# Mutations in a nanobody directed at a GNAT family N-acetyltransferase

The target was a GNAT family N-acetyltransferase from Bacillaceae.

Target sequence: MPNLETERLLIMDFFPEYAAAAAEGIEQLKKVFPYDVSDQWPNLDFAEILSFIADSLAKKPKDSKWTGLIIHKNDRILIGEIGCKGGPNEEGIVDIGYGIVPDYRGKGYATEATQEIVSWLFSQSLANMVTADCRHDNIGSQMVLEKAGFEKYKQDEELIFWRIRN

Starting nanobody, numbered sequentially: QVQLQESGGGLVQAGGSLRLSCAASGRTAFINATGWFRQAPGKEREFVAAIDRAFDRTNYADSVKGRFTISRDNAKNTVYLQMNSLKPEDTAVYYCAAEVKLPFVPPQDYWGQGTQVTVSS

Structure prediction before any mutation:
């Protein structure tokens, strides 16, 4: 993602050097990162894939534009991630995922970040449709997606699937 | 990491049926699509069928439409290929492939080792 800015957030690229540092350990990231890093970051799902992300970005550094770190501007701290899962497919569909650390949840930051990313994707003609998914028991994510203008279009035993069209 | 294990291949007479299974393990929650490809001796690998998770779309190669059916059992993390009205030209090694979408990276493809299907005339 280009450096996107909202009222309260900065969304910056997860550059390969930061991904490599984070994959070695969060203390290594803190040595090179220009903001504070929340002790609750990375979120569990993101932590499990950090080594894979670092390896992928080392091979294709330009793919960092589809990855975003969420910075709380006033606190000058990394509080989450939002990403486009490698960008649009051949139909112009972008799938997104996000996470906010526990201490910053329930304050509208995920909605704010999601709305900015969707606006960027549509305004740049990068996507015709944006999709997301969340677990049935994840009420917070369901509220974020509803507030960001997504509609449910499918569900299975595990997930609810959401879309928003340009 | 996603691991794929095919089963159900074998020898069958023309006109017969087989059901292939592709069991996925590892990080299966990120699988976006699963499909089957086949490779006959001396030929390039070709698409057979796929099913995606997000839209429940199925796609088939023209050569198998109406004879093959792809389906998914999410509880077992398994995708099936029901192959009916088999012909000698269906003889190939059949490979399962999964497209995995992780946050922040391009889609990645994972492949099984393949299972042999032989259709005798």

All structures and binding effects described here were computational predictions, not experimental measurements.

## 1. Mutant Y110K

Y110, in the binder's CDR3, had no persistent target contact. Relative to the starting design, Y110K was predicted to bind better, and it became the current lead. The lysine made no steady contact either. Elsewhere, binder T28 and the A29 backbone gained hydrogen bonds to target E158, while binder Q108 left target F52. Any benefit was presumably indirect.

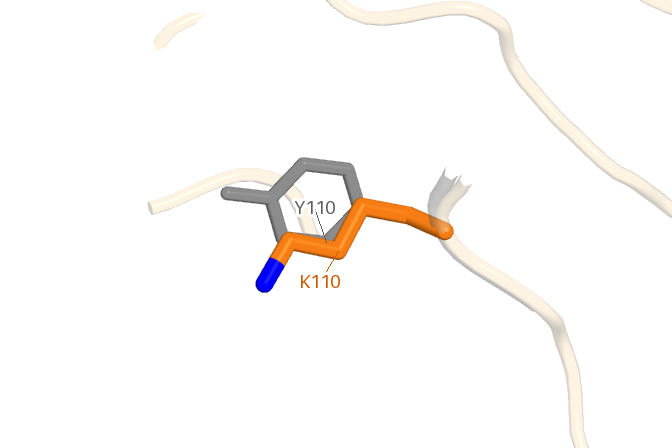
Y110K, with the old binder superposed on the new pose, the old side chain gray and the new one orange; no target residue (blue in close-ups) is near enough to appear. In every panel, a dashed line is a polar contact in that particular model; a bond that most other predictions lack is treated as absent in the text.

## 2. Mutant D56V/R57Q/F104M

In CDR2, D56 and R57 formed salt bridges with target K154 and E91, respectively. In CDR3, F104 lay against target F46, E81, G83, G97 and Y98. The mutant's predicted affinity appeared far lower than the current lead's. No reliable pose emerged, so the lost charges and the lost aromatic ring were both plausible causes.

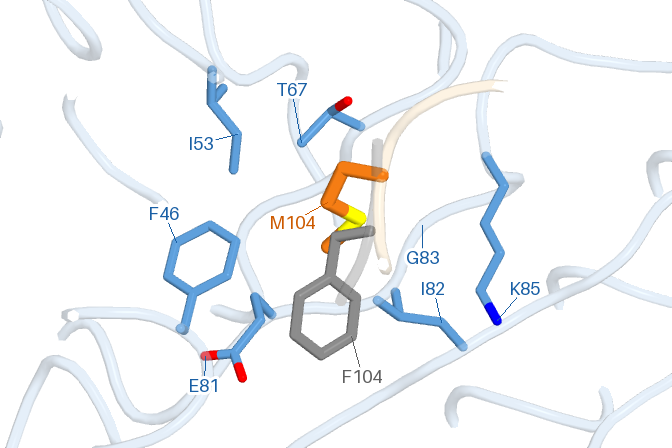
F104M with target F46, I53, T67, E81 and G83.

## 3. Mutant F55M/V105S

F55 in CDR2 rested on target I93, M129 and Y153, and V105 in CDR3 met the helical target residues F52 and I53. The computed result pointed to a large loss in affinity, and the binder could not be placed with confidence. Removing a ring and introducing a hydroxyl may have weakened two hydrophobic contacts at once.

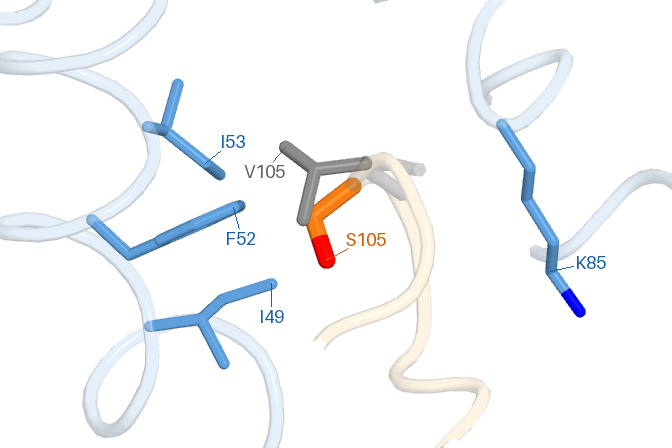
V105S with target I49, F52, I53 and K85.

## 4. Mutant A54N/F104Q

A54 in CDR2 only grazed target Y153, K154 and F161, whereas F104 lay between the target's helical F46 and its strands. With both mutations, the complex was predicted to be much less stable. Its geometry was uncertain, but a polar amide probably suited the F104 site poorly. A54N may also have contributed.

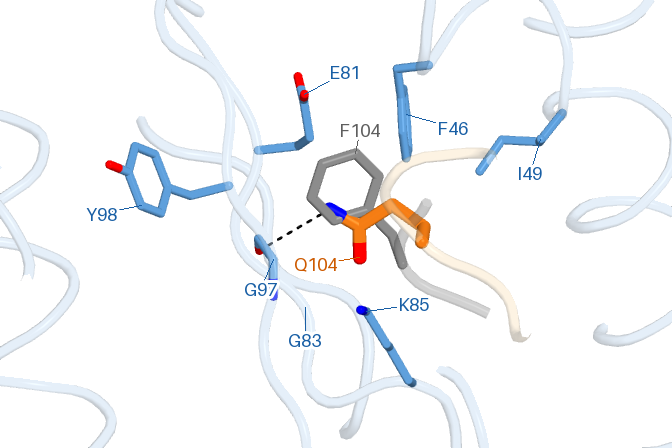
F104Q with target F46, E81, G83, G97 and Y98.

## 5. Mutant R53S/R57E

R53 in CDR2 formed salt bridges with target D156 and E158 and lay against L159 and F161, while R57 paired with target E91. Relative to the current lead, predicted binding was far worse, with no dependable pose. Serine could not replace those salt bridges, and glutamate would probably have repelled E91.

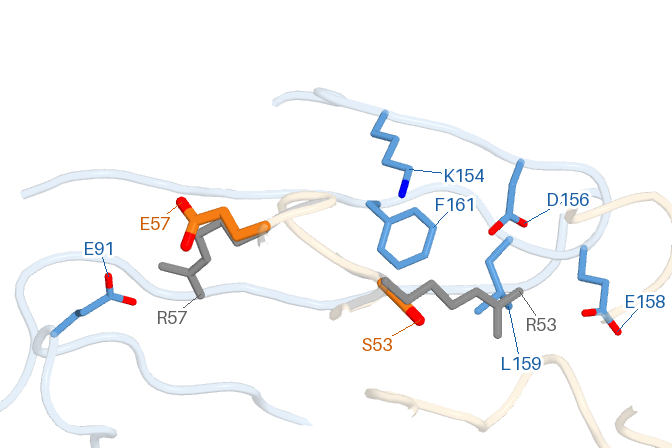
R53S and R57E, superposed on the earlier pose, with target E91, D156, E158, L159 and F161.

## 6. Mutant F55N/V105T

Binder F55 covered the target patch of I93, M129 and Y153, and V105 touched target F52 and I53. Affinity seemed far lower than the current lead's in the prediction, which gave no clear binding mode. Threonine roughly preserved valine's shape, so added polarity at either site or loss of the F55 ring was the likely cause.

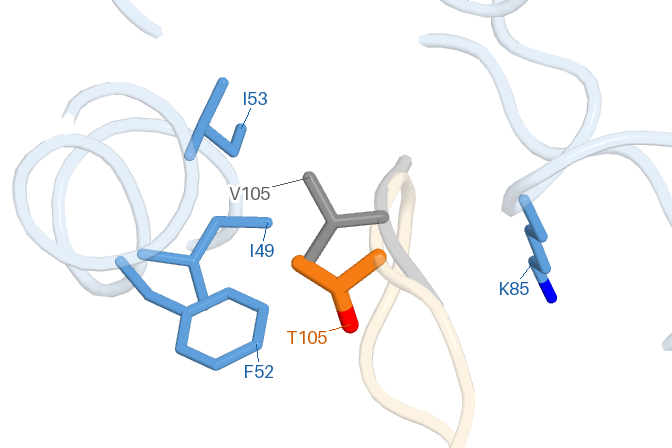
V105T with target I49, F52, I53 and K85.

## 7. Mutant V105L

Here V105, which sat against target F52 and I53, was changed alone. The prediction indicated a loss in affinity. Leucine reached the same two residues, so the contacts did not explain the result, although the compact valine may have fitted this helix face better.

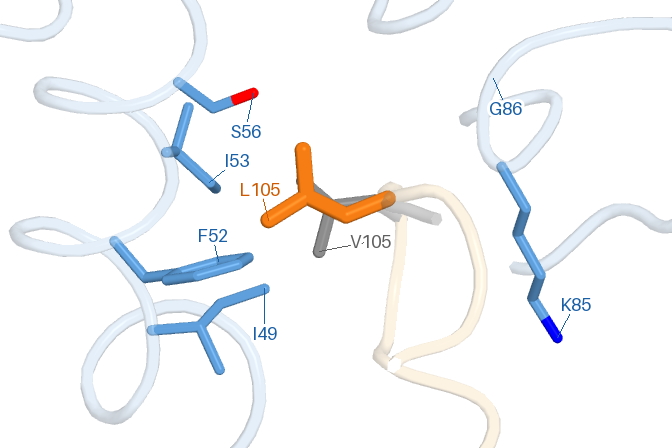
V105L with target I49, F52, I53 and S56.

## 8. Mutant L102E/F104L/V105W

In CDR3, L102 touched target F52, V105 touched F52 and I53, and F104 occupied its site beside target F46 and G83. With these mutations, the complex was expected to be less stable, and no trustworthy pose was found. A charge beside a hydrophobic helix face, a missing ring and a bulky tryptophan could each have been responsible.

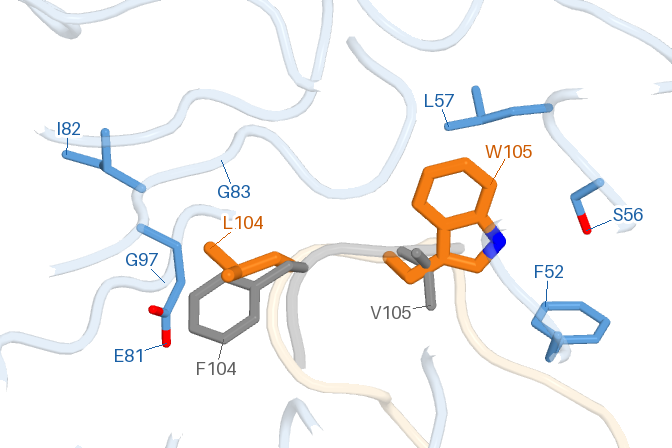
F104L and V105W with target F52, S56, E81, I82 and G83.

## 9. Mutant T28S/K101R/L102P

T28 in CDR1 hydrogen-bonded to target E158. In CDR3, K101 paired with target D133 near the like-charged K85, and L102 contacted target F52. Compared with the current lead, the mutant was predicted to bind far worse, and its placement was unresolved. The first two mutations were conservative, which cast suspicion on proline's backbone restriction without proving it responsible.

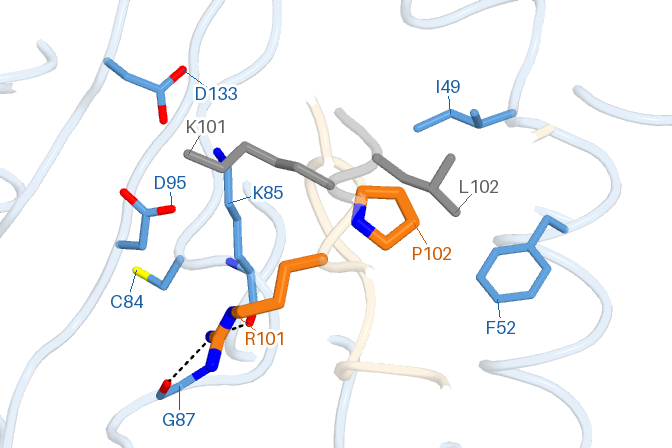
K101R and L102P with target I49, F52, K85 and D133.

## 10. Mutant A29Y/P103L

A29 in CDR1 touched target E158 and hydrogen-bonded to it through the backbone, while P103 in CDR3 leaned on target I49. The mutant's computed affinity appeared far higher, and it became the current lead.

Y29 hydrogen-bonded to target D45 and lay against R135 and L159. L103 reached target F46, G83 and G97, while binder F104 gained target F14 and G68, and L102 shifted from target F52 to I49. Strand glycines leave room for an incoming side chain, and leucine plausibly filled it, although the two mutations were not tested separately.

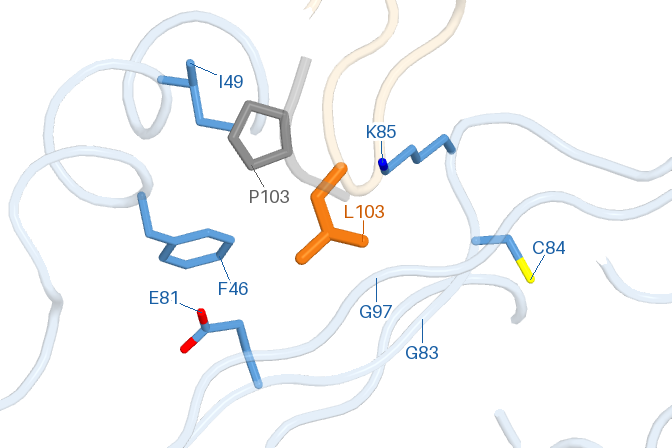
P103L with target F46, I49, G83 and G97.

## 11. Mutant Y29A/F30N/K110Y

Binder Y29 contacted target D45, R135 and L159, its neighbor F30 only brushed D45, and K110 had no lasting contact. The prediction suggested a gain in affinity, and this mutant became the current lead.

A29 and Y110 touched the target only lightly, and N30 made no steady contact, so the contacts left the gain unexplained. Because Y29 proved dispensable, L103 became the likelier source of the preceding improvement. K110 was evidently not required either.

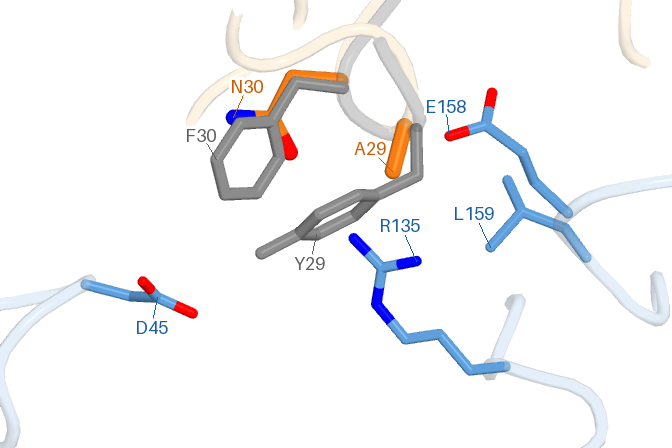
Y29A and F30N with target D45, R135, E158 and L159.

## 12. Mutant A29V/D56Q/K101E

Binder A29 skimmed target R135, E158 and L159, D56 paired with target K154, and K101 lay against target K85. With the three mutations, the modelled complex was much less stable and lacked a reliable pose. Glutamate at 101 may have been repelled by target D95 and D133, although the other mutations could also have mattered.

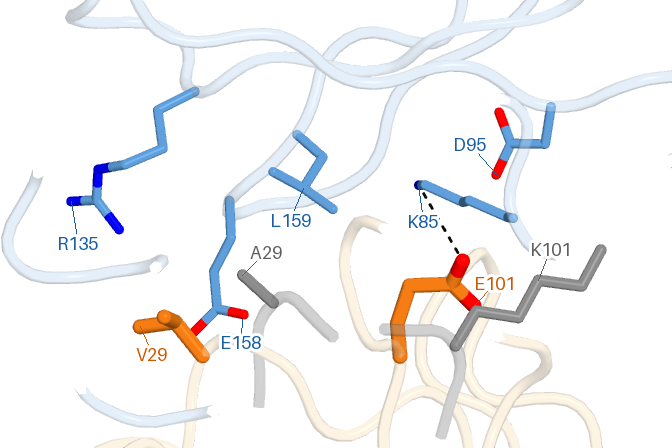
K101E and A29V with target K85, D95, R135, E158 and L159.

## 13. Mutant L103Y/F104T

Binder L103 contacted target F46, G83 and G97. F104 was enclosed by target F14, F46, I53, T67, G68 and E81–G83, and shared a backbone hydrogen bond with C84. Relative to the current lead, the mutant was predicted to bind worse.

Y103 hydrogen-bonded to target D45 and kept F46 but left both glycines. T104 retained target T67 and E81–G83 but lost F14, F46, I53 and G68. The new polar contacts apparently did not repay the lost hydrophobic burial.

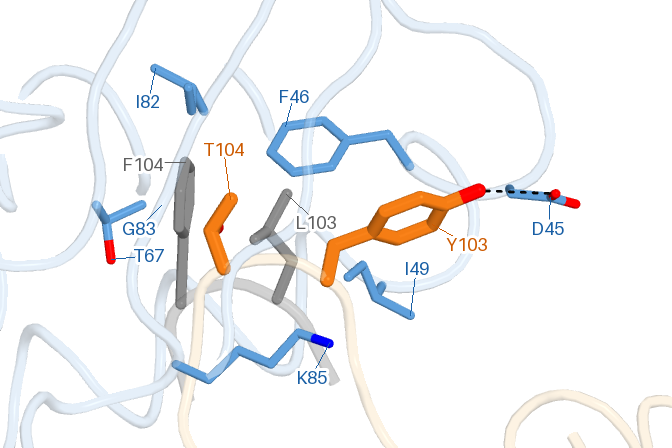
F104T and L103Y with target D45, F46, T67, I82 and G83.

## 14. Mutant A29M/R57N/Q108W

Binder A29 and Q108 made only glancing contacts, around target E158 and F52 respectively, while R57 bridged to target E91. Predicted affinity seemed far below the current lead's, and no convincing pose was obtained. Every mutant lacking R57 had fared badly, suggesting that its charge mattered, but the added bulk at 29 and 108 was another possible cause.

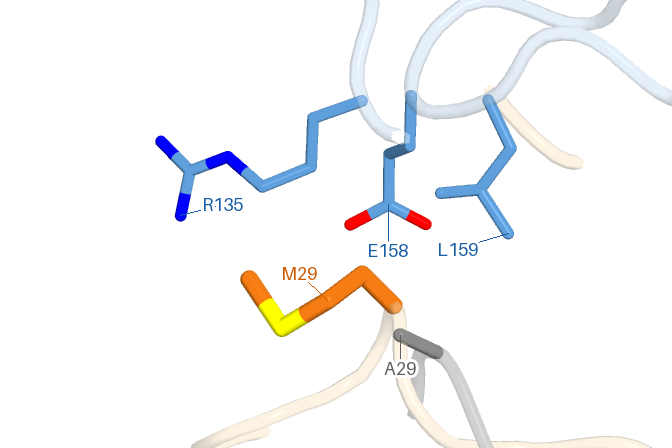
A29M with target R135, E158 and L159.

## 15. Mutant R27N/A54K/D56G

R27 in CDR1 formed salt bridges with target D45 and E48. The A54 backbone hydrogen-bonded to target Y153, and D56 paired with target K154. The calculation indicated no real difference in affinity, and the current lead was kept.

N27 and G56 lost their salt bridges, but K54 formed one with target D95 and lay against T131 and F161. Binder framework residues R72 and N77 also engaged target D156 and E158. These gains probably offset the losses, so neither R27 nor D56 appeared indispensable.

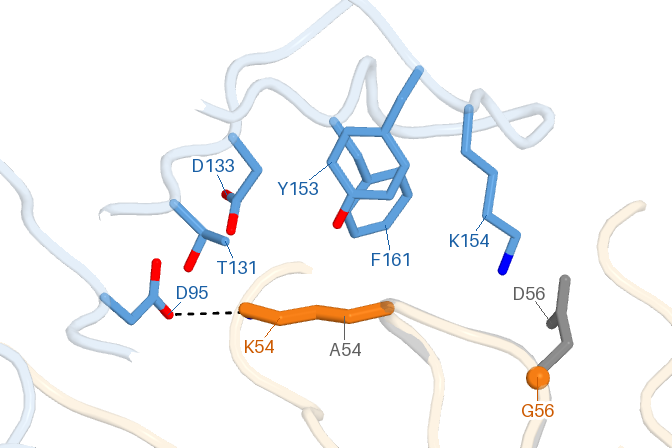
A54K and D56G with target D95, T131, Y153, K154 and F161.

## 16. Mutant F104I/V105I/P106Y

Binder F104 filled its pocket beside target F46, V105 lay along target F52, I53 and S56, and P106 lightly touched target S56 and G86. With these mutations, the complex was predicted to be less stable.

I104 kept only I53 of the pocket residues, and its backbone bonded to target G86 rather than C84. I105 moved to target D63, and Y106 hydrogen-bonded to target K60 and D63. The loop seemed to have slid out of the pocket toward more polar surface.

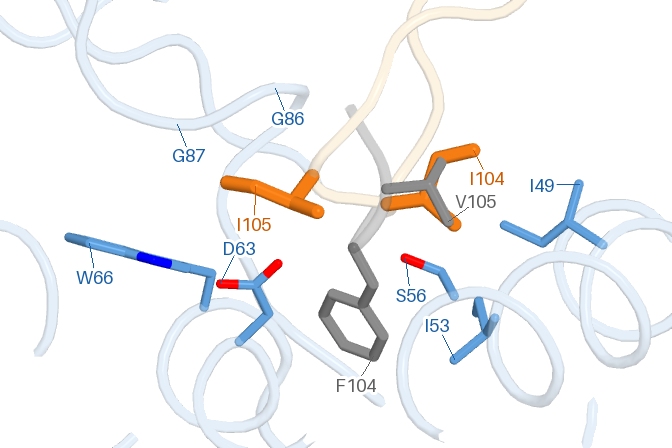
F104I and V105I with target I53, S56, D63 and G86.

## What the predictions favored

The best design was mutant 11, which differed from the start only by F30N and P103L and was predicted to bind far better.

Final sequence: QVQLQESGGGLVQAGGSLRLSCAASGRTANINATGWFRQAPGKEREFVAAIDRAFDRTNYADSVKGRFTISRDNAKNTVYLQMNSLKPEDTAVYYCAAEVKLLFVPPQDYWGQGTQVTVSS

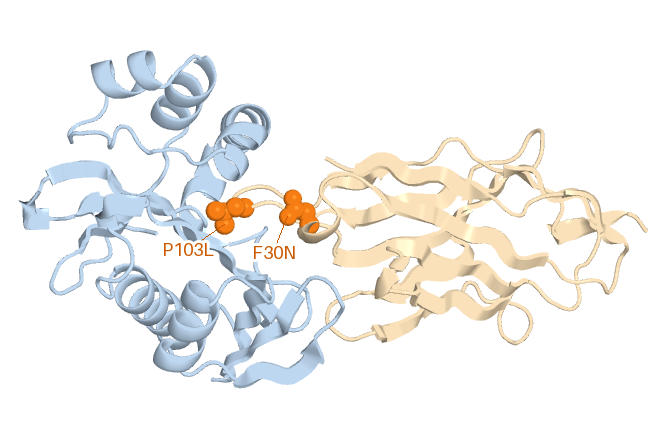
The final complex, with the target pale blue, the binder pale orange and side chains differing from the start as orange spheres.

The predictions favored a hydrophobic CDR3 set between the target's F46–S56 helical surface and its glycine-containing strands. Leucine at binder position 103 covered target F46, G83 and G97, phenylalanine at 104 filled the adjoining pocket, and L102 and V105 lined the helical surface. Every mutant replacing F104 or V105 fared worse, although only V105L was tested alone.

In CDR2, the predictions favored an aromatic F55 over target I93, M129 and Y153, with R53 and R57 facing the acidic loop residues D156, E158 and E91. The salt bridges of binder R27 and D56 appeared exchangeable for others, and positions 29 and 110 needed no extensive contact. The changes to avoid, judged mostly from combined mutations, were polar residues at 55 or 102–105, smaller side chains at 104, larger ones at 105, and loss or reversal of the positive charges at 53 and 57.